Designing a nanobody against a Cystobacterineae response regulator

The target is a response regulator from Cystobacterineae, possibly a single domain of it: MARASWPCAEPERRSEAVAPRRILLVEDNVDILEAMRELLEEMGHLVEVSSDGVEGANRLLELRPDVALVDIGLPGIDGYEVARRVRSAPGGDDFYLIALTGYGGSETKAKVLAAGFDVHMVKPLSLSDLPRLVEQSRPAR

The starting nanobody, numbered sequentially along its chain: QVQLVESGGGLVQAGGSLRLSCAASGFTDTINRAAWYRQAPGKEREWVAAIVTVGGITKYADSVKGRFTISRDNAKNTVYLQMNSLKPEDTAVYYCYVTLWGRYWGQGTQVTVSA

Nothing here comes from a binding experiment; the structures and outcomes alike are computed predictions.

Round 1 puts leucine in place of Arg33 in the binder's CDR1, and the result is a large predicted loss. The arginine forms salt bridges with the target's Asp93 and Asp118, despite the like charge of target Arg87 nearby. With leucine, the complex cannot be modelled reliably, probably because a hydrocarbon side chain offers the two carboxylates no partner. The starting design remains the parent, the best design so far, on which the next swap is made.

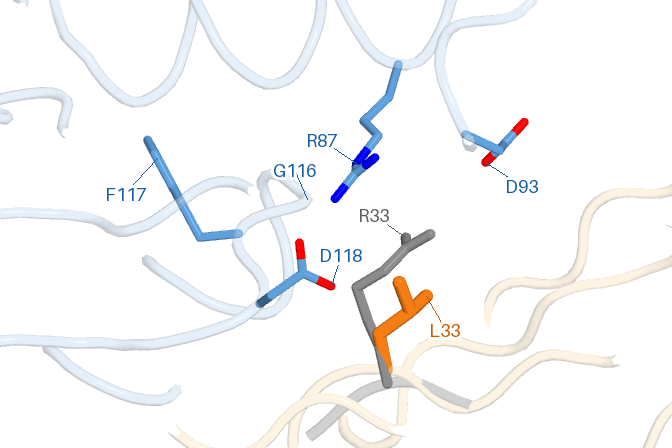
Leucine in place of Arg33, overlaid on the parent's pose near target Arg87, Asp93 and Asp118, with the old side chain gray, the new one orange and target residues blue. These views use one predicted model apiece and draw its polar contacts as dashes; the text follows the consensus of the predictions, so the two can differ.

Round 2 combines phenylalanine in place of Ile31 (CDR1), asparagine in place of Gly56 (CDR2) and glycine in place of Leu100 (CDR3), and it scores far above the parent. Positions 31 and 56 make no lasting target contact before or after. Leu100 only grazes target Asp118 and Val119, whereas the backbones of Gly100 and binder Gly102 now hydrogen-bond to target Tyr96. Binder Thr99 also settles against Tyr96 and moves its hydrogen bond from the backbone of Asp118 to the side chain. A more flexible CDR3 may fit better, though this round cannot separate the three swaps. All three are carried forward.

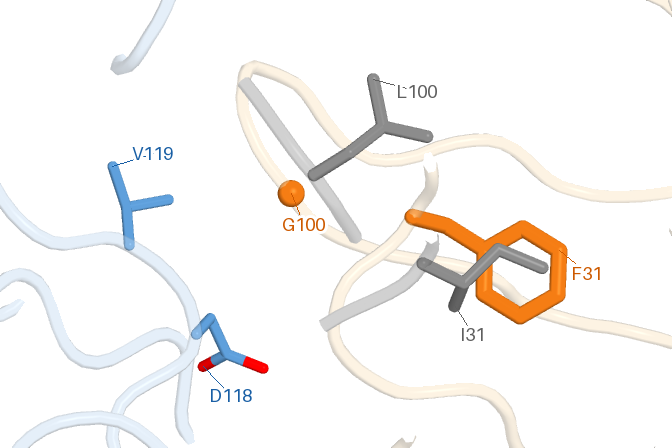
Glycine in place of Leu100 and phenylalanine in place of Ile31, with target Asp118 and Val119.

Round 3, tryptophan in place of Val54 in CDR2, is inferior by the score. Both side chains rest on Ala110 and Leu113, a hydrophobic patch on a target helix, and binder Arg103 adds a contact with target Ser137. The contacts do not explain the loss, but the larger ring reaches no new partner. Valine stays.

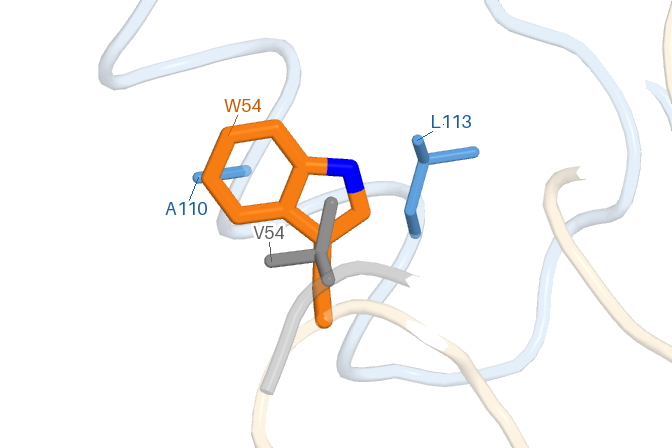
Tryptophan in place of Val54, beside target Ala110 and Leu113.

In round 4, phenylalanine in place of Gly100 makes predicted binding much weaker. Position 100 loses its backbone hydrogen bond to target Tyr96, and the ring merely brushes target Asp118 and Val119. Binder Arg103 also stops packing against target Gln136. The added bulk seems to disturb the loop while finding no pocket to fill, and the parent is unchanged.

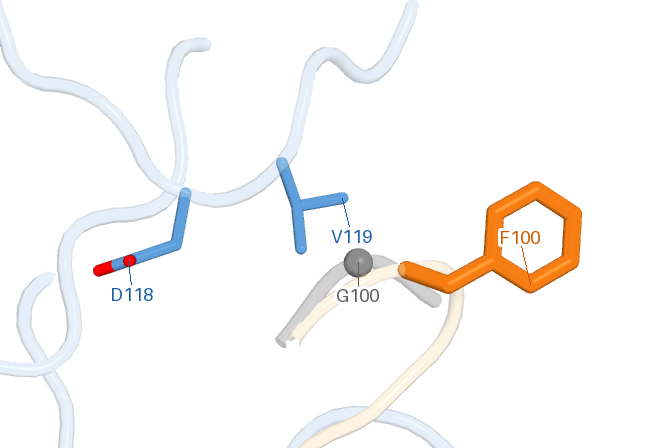
Phenylalanine in place of Gly100, with target Asp118 and Val119.

Round 5 brings glycine in place of Asn56, proline in place of Ile57 and leucine in place of Gly100, a set that scores below the parent. Position 56 still has no regular partner. Proline gives up the isoleucine's contact with target Ala114, and binder Val54 leaves target Ala110 and Leu113. Leu100 keeps the backbone hydrogen bond to target Tyr96, so that bond does not strictly require glycine. CDR2 lifting off the helix is a plausible cause, but no single swap can be blamed, and none is kept.

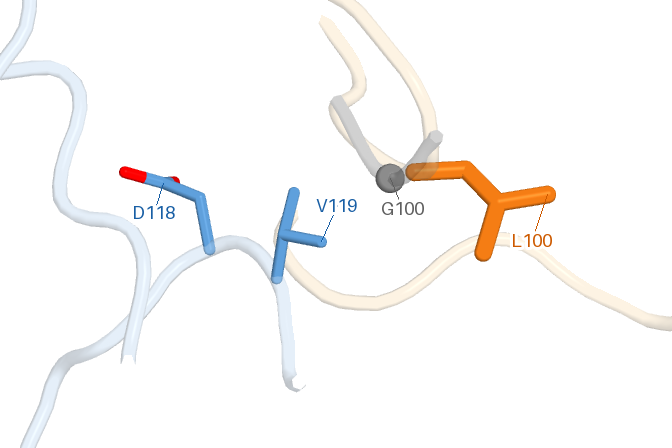
Leucine in place of Gly100, with target Asp118 and Val119.

Threonine in place of Trp101 in CDR3, the swap of round 6, is predicted to be harmful. The tryptophan lies across target Val119, Met121, Asp129 and Leu133, a mostly hydrophobic surface. The much smaller threonine only skims target Tyr96, Val119 and Gln136, and binder Trp105 loses its contact with target Arg138. Packing is apparently given up with nothing in return, and the parent stands.

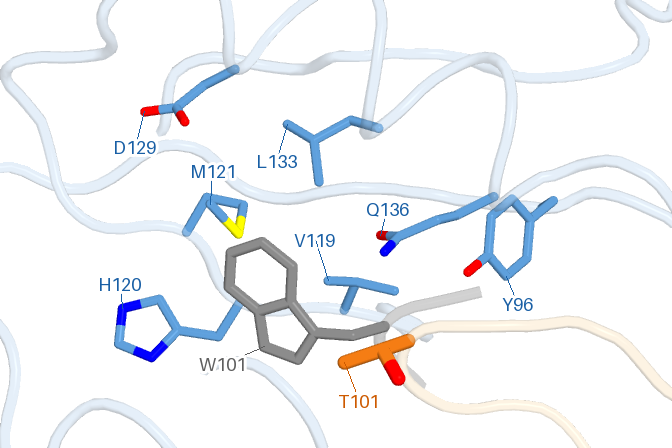
Threonine in place of Trp101, among target Tyr96, Val119, Met121, Asp129, Leu133 and Gln136.

Round 7 tries arginine in place of Gly100 and gives a predicted loss. The backbone hydrogen bond to target Tyr96 goes, and the new positive charge sits near target Lys109. Binder Thr99 also loses its packing on Tyr96 and its bond to the side chain of target Asp118, returning to that residue's backbone. Repulsion may contribute, although uncharged phenylalanine does worse, which points to a more general cost of a side chain here. Glycine is retained.

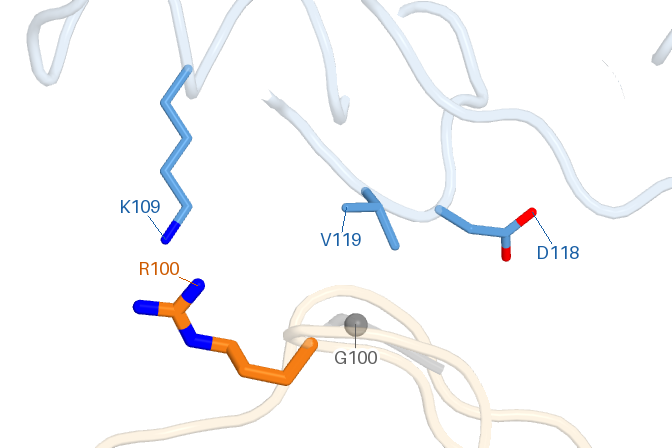
Arginine in place of Gly100, with target Lys109, Asp118 and Val119.

Round 8 makes three CDR3 swaps, histidine in place of Thr99, tyrosine in place of Gly102 and phenylalanine in place of Arg103, and is far inferior by the score. In the parent, all three positions touch target Tyr96. Thr99 also hydrogen-bonds to target Asp118, while Arg103 bonds to the backbone of target Asp66 and lies against Gln136. The variant has no dependable pose. Three new rings could crowd the loop and displace these polar contacts, but their separate effects are unknown, and all are dropped.

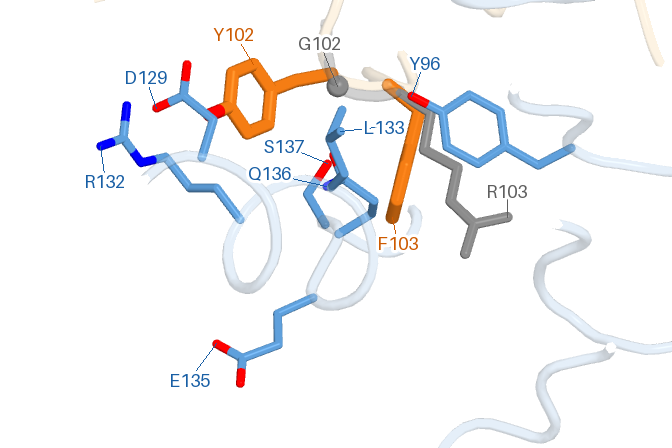
Phenylalanine in place of Arg103 and tyrosine in place of Gly102, overlaid on the parent's pose near target Tyr96, Leu133 and Gln136.

With glutamine in place of Trp101, round 9 yields a predicted gain. The tryptophan's packing on target Val119, Met121, Asp129 and Leu133 disappears, and glutamine finds no consistent partner. The binder shifts, and Gly100 and Gly102 lose their backbone bonds to target Tyr96. Binder Arg103 leaves target Gln136 for the C-terminal tail, packing against Pro139 and hydrogen-bonding to the backbones of Ser137 and Ala140. The benefit may come from this new seating. Removing the ring is not enough, given the threonine result, and the contacts do not show why glutamine differs. This variant becomes the parent.

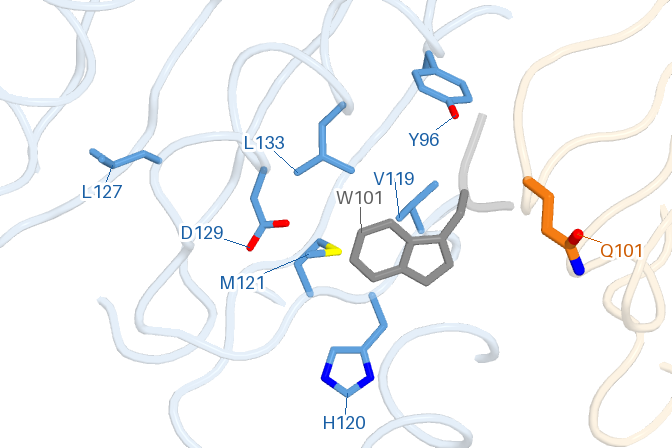
Glutamine in place of Trp101, with target Tyr96, Val119, Met121, Asp129 and Leu133.

In round 10, aspartate in place of Tyr104 at the end of CDR3 scores far below the parent. The tyrosine packs against Ala140 in the target's tail, and the variant cannot be placed with confidence. A short, charged side chain is presumably a poor substitute for a ring on this nonpolar contact. Tyrosine stays.

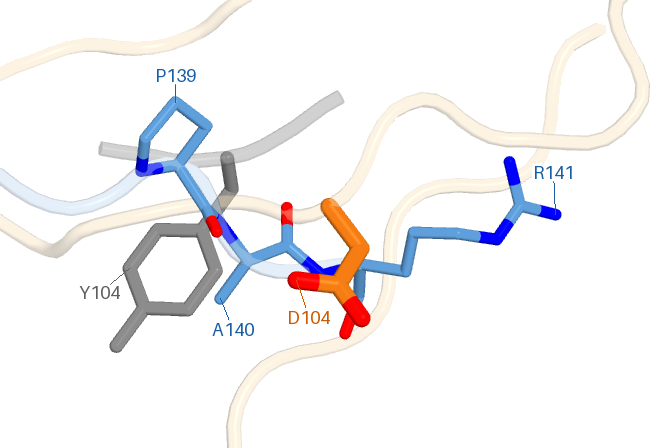
Aspartate in place of Tyr104, overlaid on the parent's pose beside target Pro139, Ala140 and Arg141.

Round 11 puts threonine in place of Arg33, and predicted binding is much weaker. In this parent the arginine lies against target Arg87 while bridging Asp93 and Asp118. Threonine is polar but short and uncharged, so it can form neither salt bridge, and no reliable pose emerges. The swap is discarded.

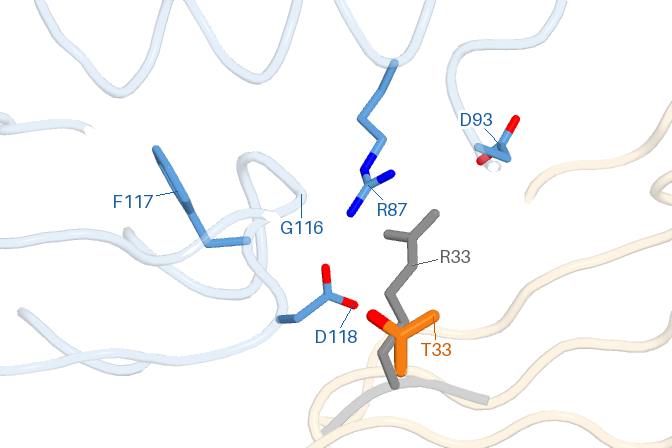
Threonine in place of Arg33, overlaid on the parent's pose near target Arg87, Asp93 and Asp118.

Tyrosine in place of Arg33, in round 12, is predicted to be very harmful. It has more reach than threonine and can donate a hydrogen bond, yet the binder's position is again unresolved. Since hydrophobic, small polar and aromatic replacements fare alike, the likely requirement is a positive charge between target Asp93 and Asp118. Arginine is kept.

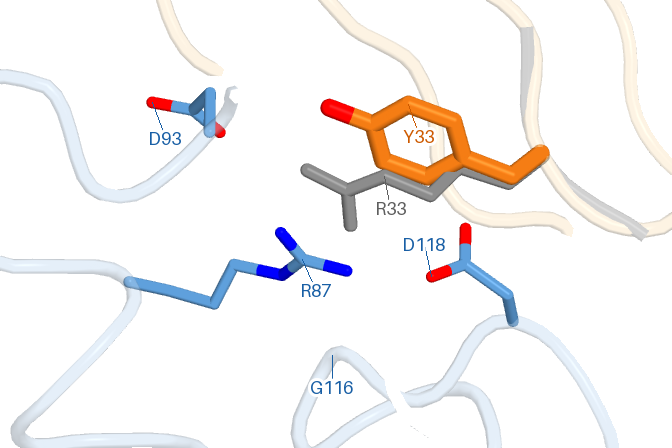
Tyrosine in place of Arg33, overlaid on the parent's pose near target Arg87, Asp93 and Asp118.

Round 13, glutamate in place of Gly100, brings a large predicted loss. Like the glycine in this parent, it makes only glancing contact with target Asp118 and Val119. The pose moves, however, and despite some new contacts, binder Arg33, Ile57 and Thr99 lose their packing on target Arg87, Ala114 and Tyr96, respectively. An acid near Asp118 may be unwelcome, but losses with neutral and positive side chains too suggest that the loop prefers glycine's small size or flexibility. The parent holds.

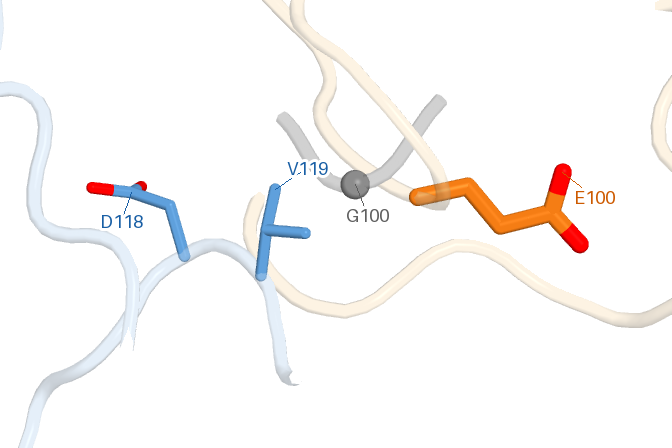
Glutamate in place of Gly100, with target Asp118 and Val119.

Round 14 has leucine in place of Asn32 in CDR1 and is far inferior by the score. The asparagine rests on target Leu113 and hydrogen-bonds to the backbone of target Asp118. Leucine is similar in size but has no amide to make that bond, which may be why its pose cannot be pinned down. Asparagine remains.

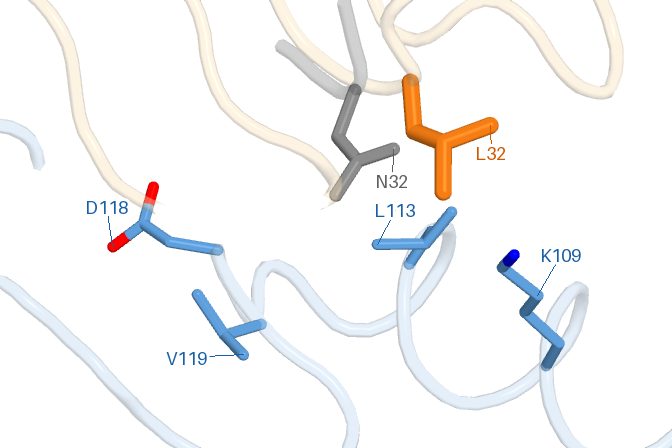
Leucine in place of Asn32, overlaid on the parent's pose near target Leu113 and Asp118.

In round 15, proline in place of Tyr97 at the base of CDR3 scores far below the parent. The tyrosine hardly meets target Tyr96, and proline has no stable target contact. The binder moves, gaining backbone hydrogen bonds to target Arg132 and Gln136, while its Asn32 and Tyr37 lose their bonds to the backbones of target Asp118 and Asp93, and its Val52 leaves target Leu113. Proline lacks a backbone NH and probably distorts the strand supporting the loop. It is not adopted.

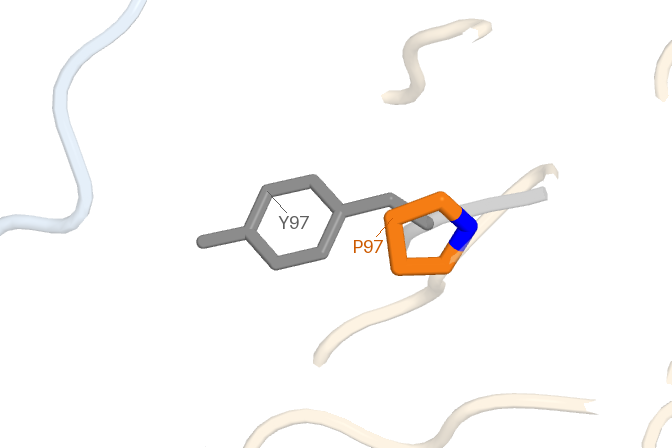
Proline in place of Tyr97, with the old binder overlaid on the new pose and no target residue near enough to draw.

Serine in place of Gly102, the CDR3 swap of round 16, makes predicted binding much weaker. The glycine sits at the fringe of target Tyr96 and Gln136, and serine adds a hydrogen bond to Gln136. Elsewhere, binder Tyr37 loses its bond to target Asp94, and binder Arg33 and Ile57 stop packing against target Arg87 and Ala114. Even a small side chain seems to alter the loop at a cost that outweighs the new bond. Glycine stays.

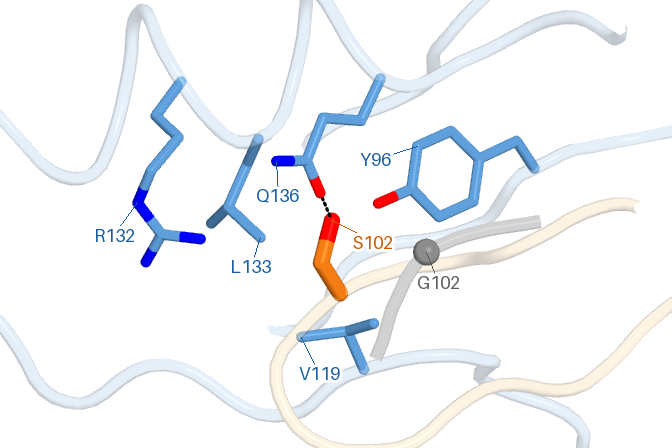
Serine in place of Gly102, with target Tyr96 and Gln136.

Round 17 combines asparagine in place of Arg33, methionine in place of Arg103 and glutamine in place of Tyr104, for a large predicted loss. The swaps remove the charge that pairs with target Asp93 and Asp118, the arginine that bonds to the backbones of target Asp94 and Ser137, and the ring against target Ala140. No trustworthy pose results. The earlier results at position 33 suggest that this swap alone could suffice, so little can be concluded about the other two. None is carried forward.

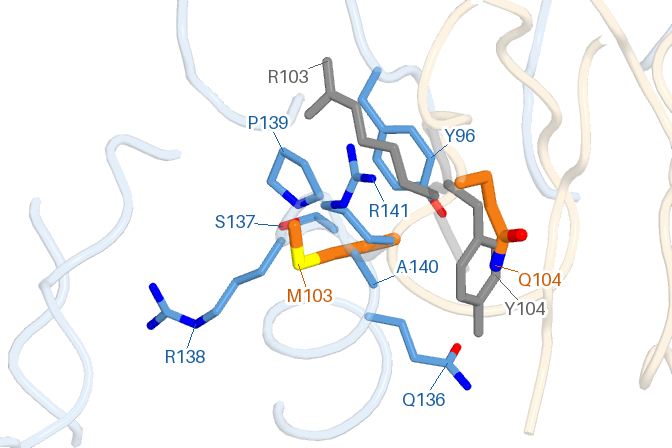
Methionine in place of Arg103 and glutamine in place of Tyr104, overlaid on the parent's pose near target Tyr96, Ser137, Pro139 and Ala140.

The best design overall comes from round 9. It carries Phe31, Asn56, Gly100 and Gln101, scores far above the start and has a confidently predicted interface.

Its sequence is: QVQLVESGGGLVQAGGSLRLSCAASGFTDTFNRAAWYRQAPGKEREWVAAIVTVGNITKYADSVKGRFTISRDNAKNTVYLQMNSLKPEDTAVYYCYVTGQGRYWGQGTQVTVSA

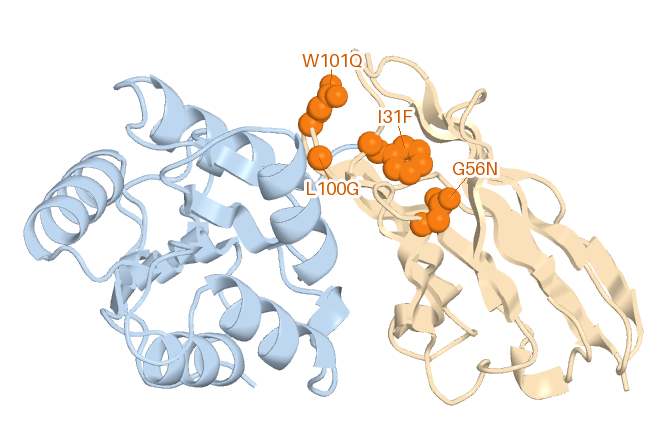
The whole final complex, with the target pale blue, the binder pale orange and the side chains that differ from the start as orange spheres.

The predictions favor a binder that complements the target's acidic patch at Asp93, Asp94 and Asp118. Arginine at binder position 33 has the firmest support, along with the hydrogen-bonding amide of Asn32. Binder Lys59 adds a salt bridge, Tyr37 and Thr99 add hydrogen bonds, and Trp47 packs against Asp93, although none of these four is tested alone. On the target helix bearing Ala110, Leu113 and Ala114, the favored design uses the modest aliphatic side chains of Val52, Val54 and Ile57.

In CDR3, the predictions favor glycine at 100 and 102, glutamine at 101 and tyrosine at 97 and 104. Binder Arg103 and Tyr104 lie against the target's tail, and the backbones of Arg103, Trp105 and Gly106 hydrogen-bond to its Ala140 and Arg141. The changes to avoid are removing the charge at 33 or the amide at 32, adding bulk at 54, 100 or 102, and placing proline at 97, threonine at 101 or an acid at 104.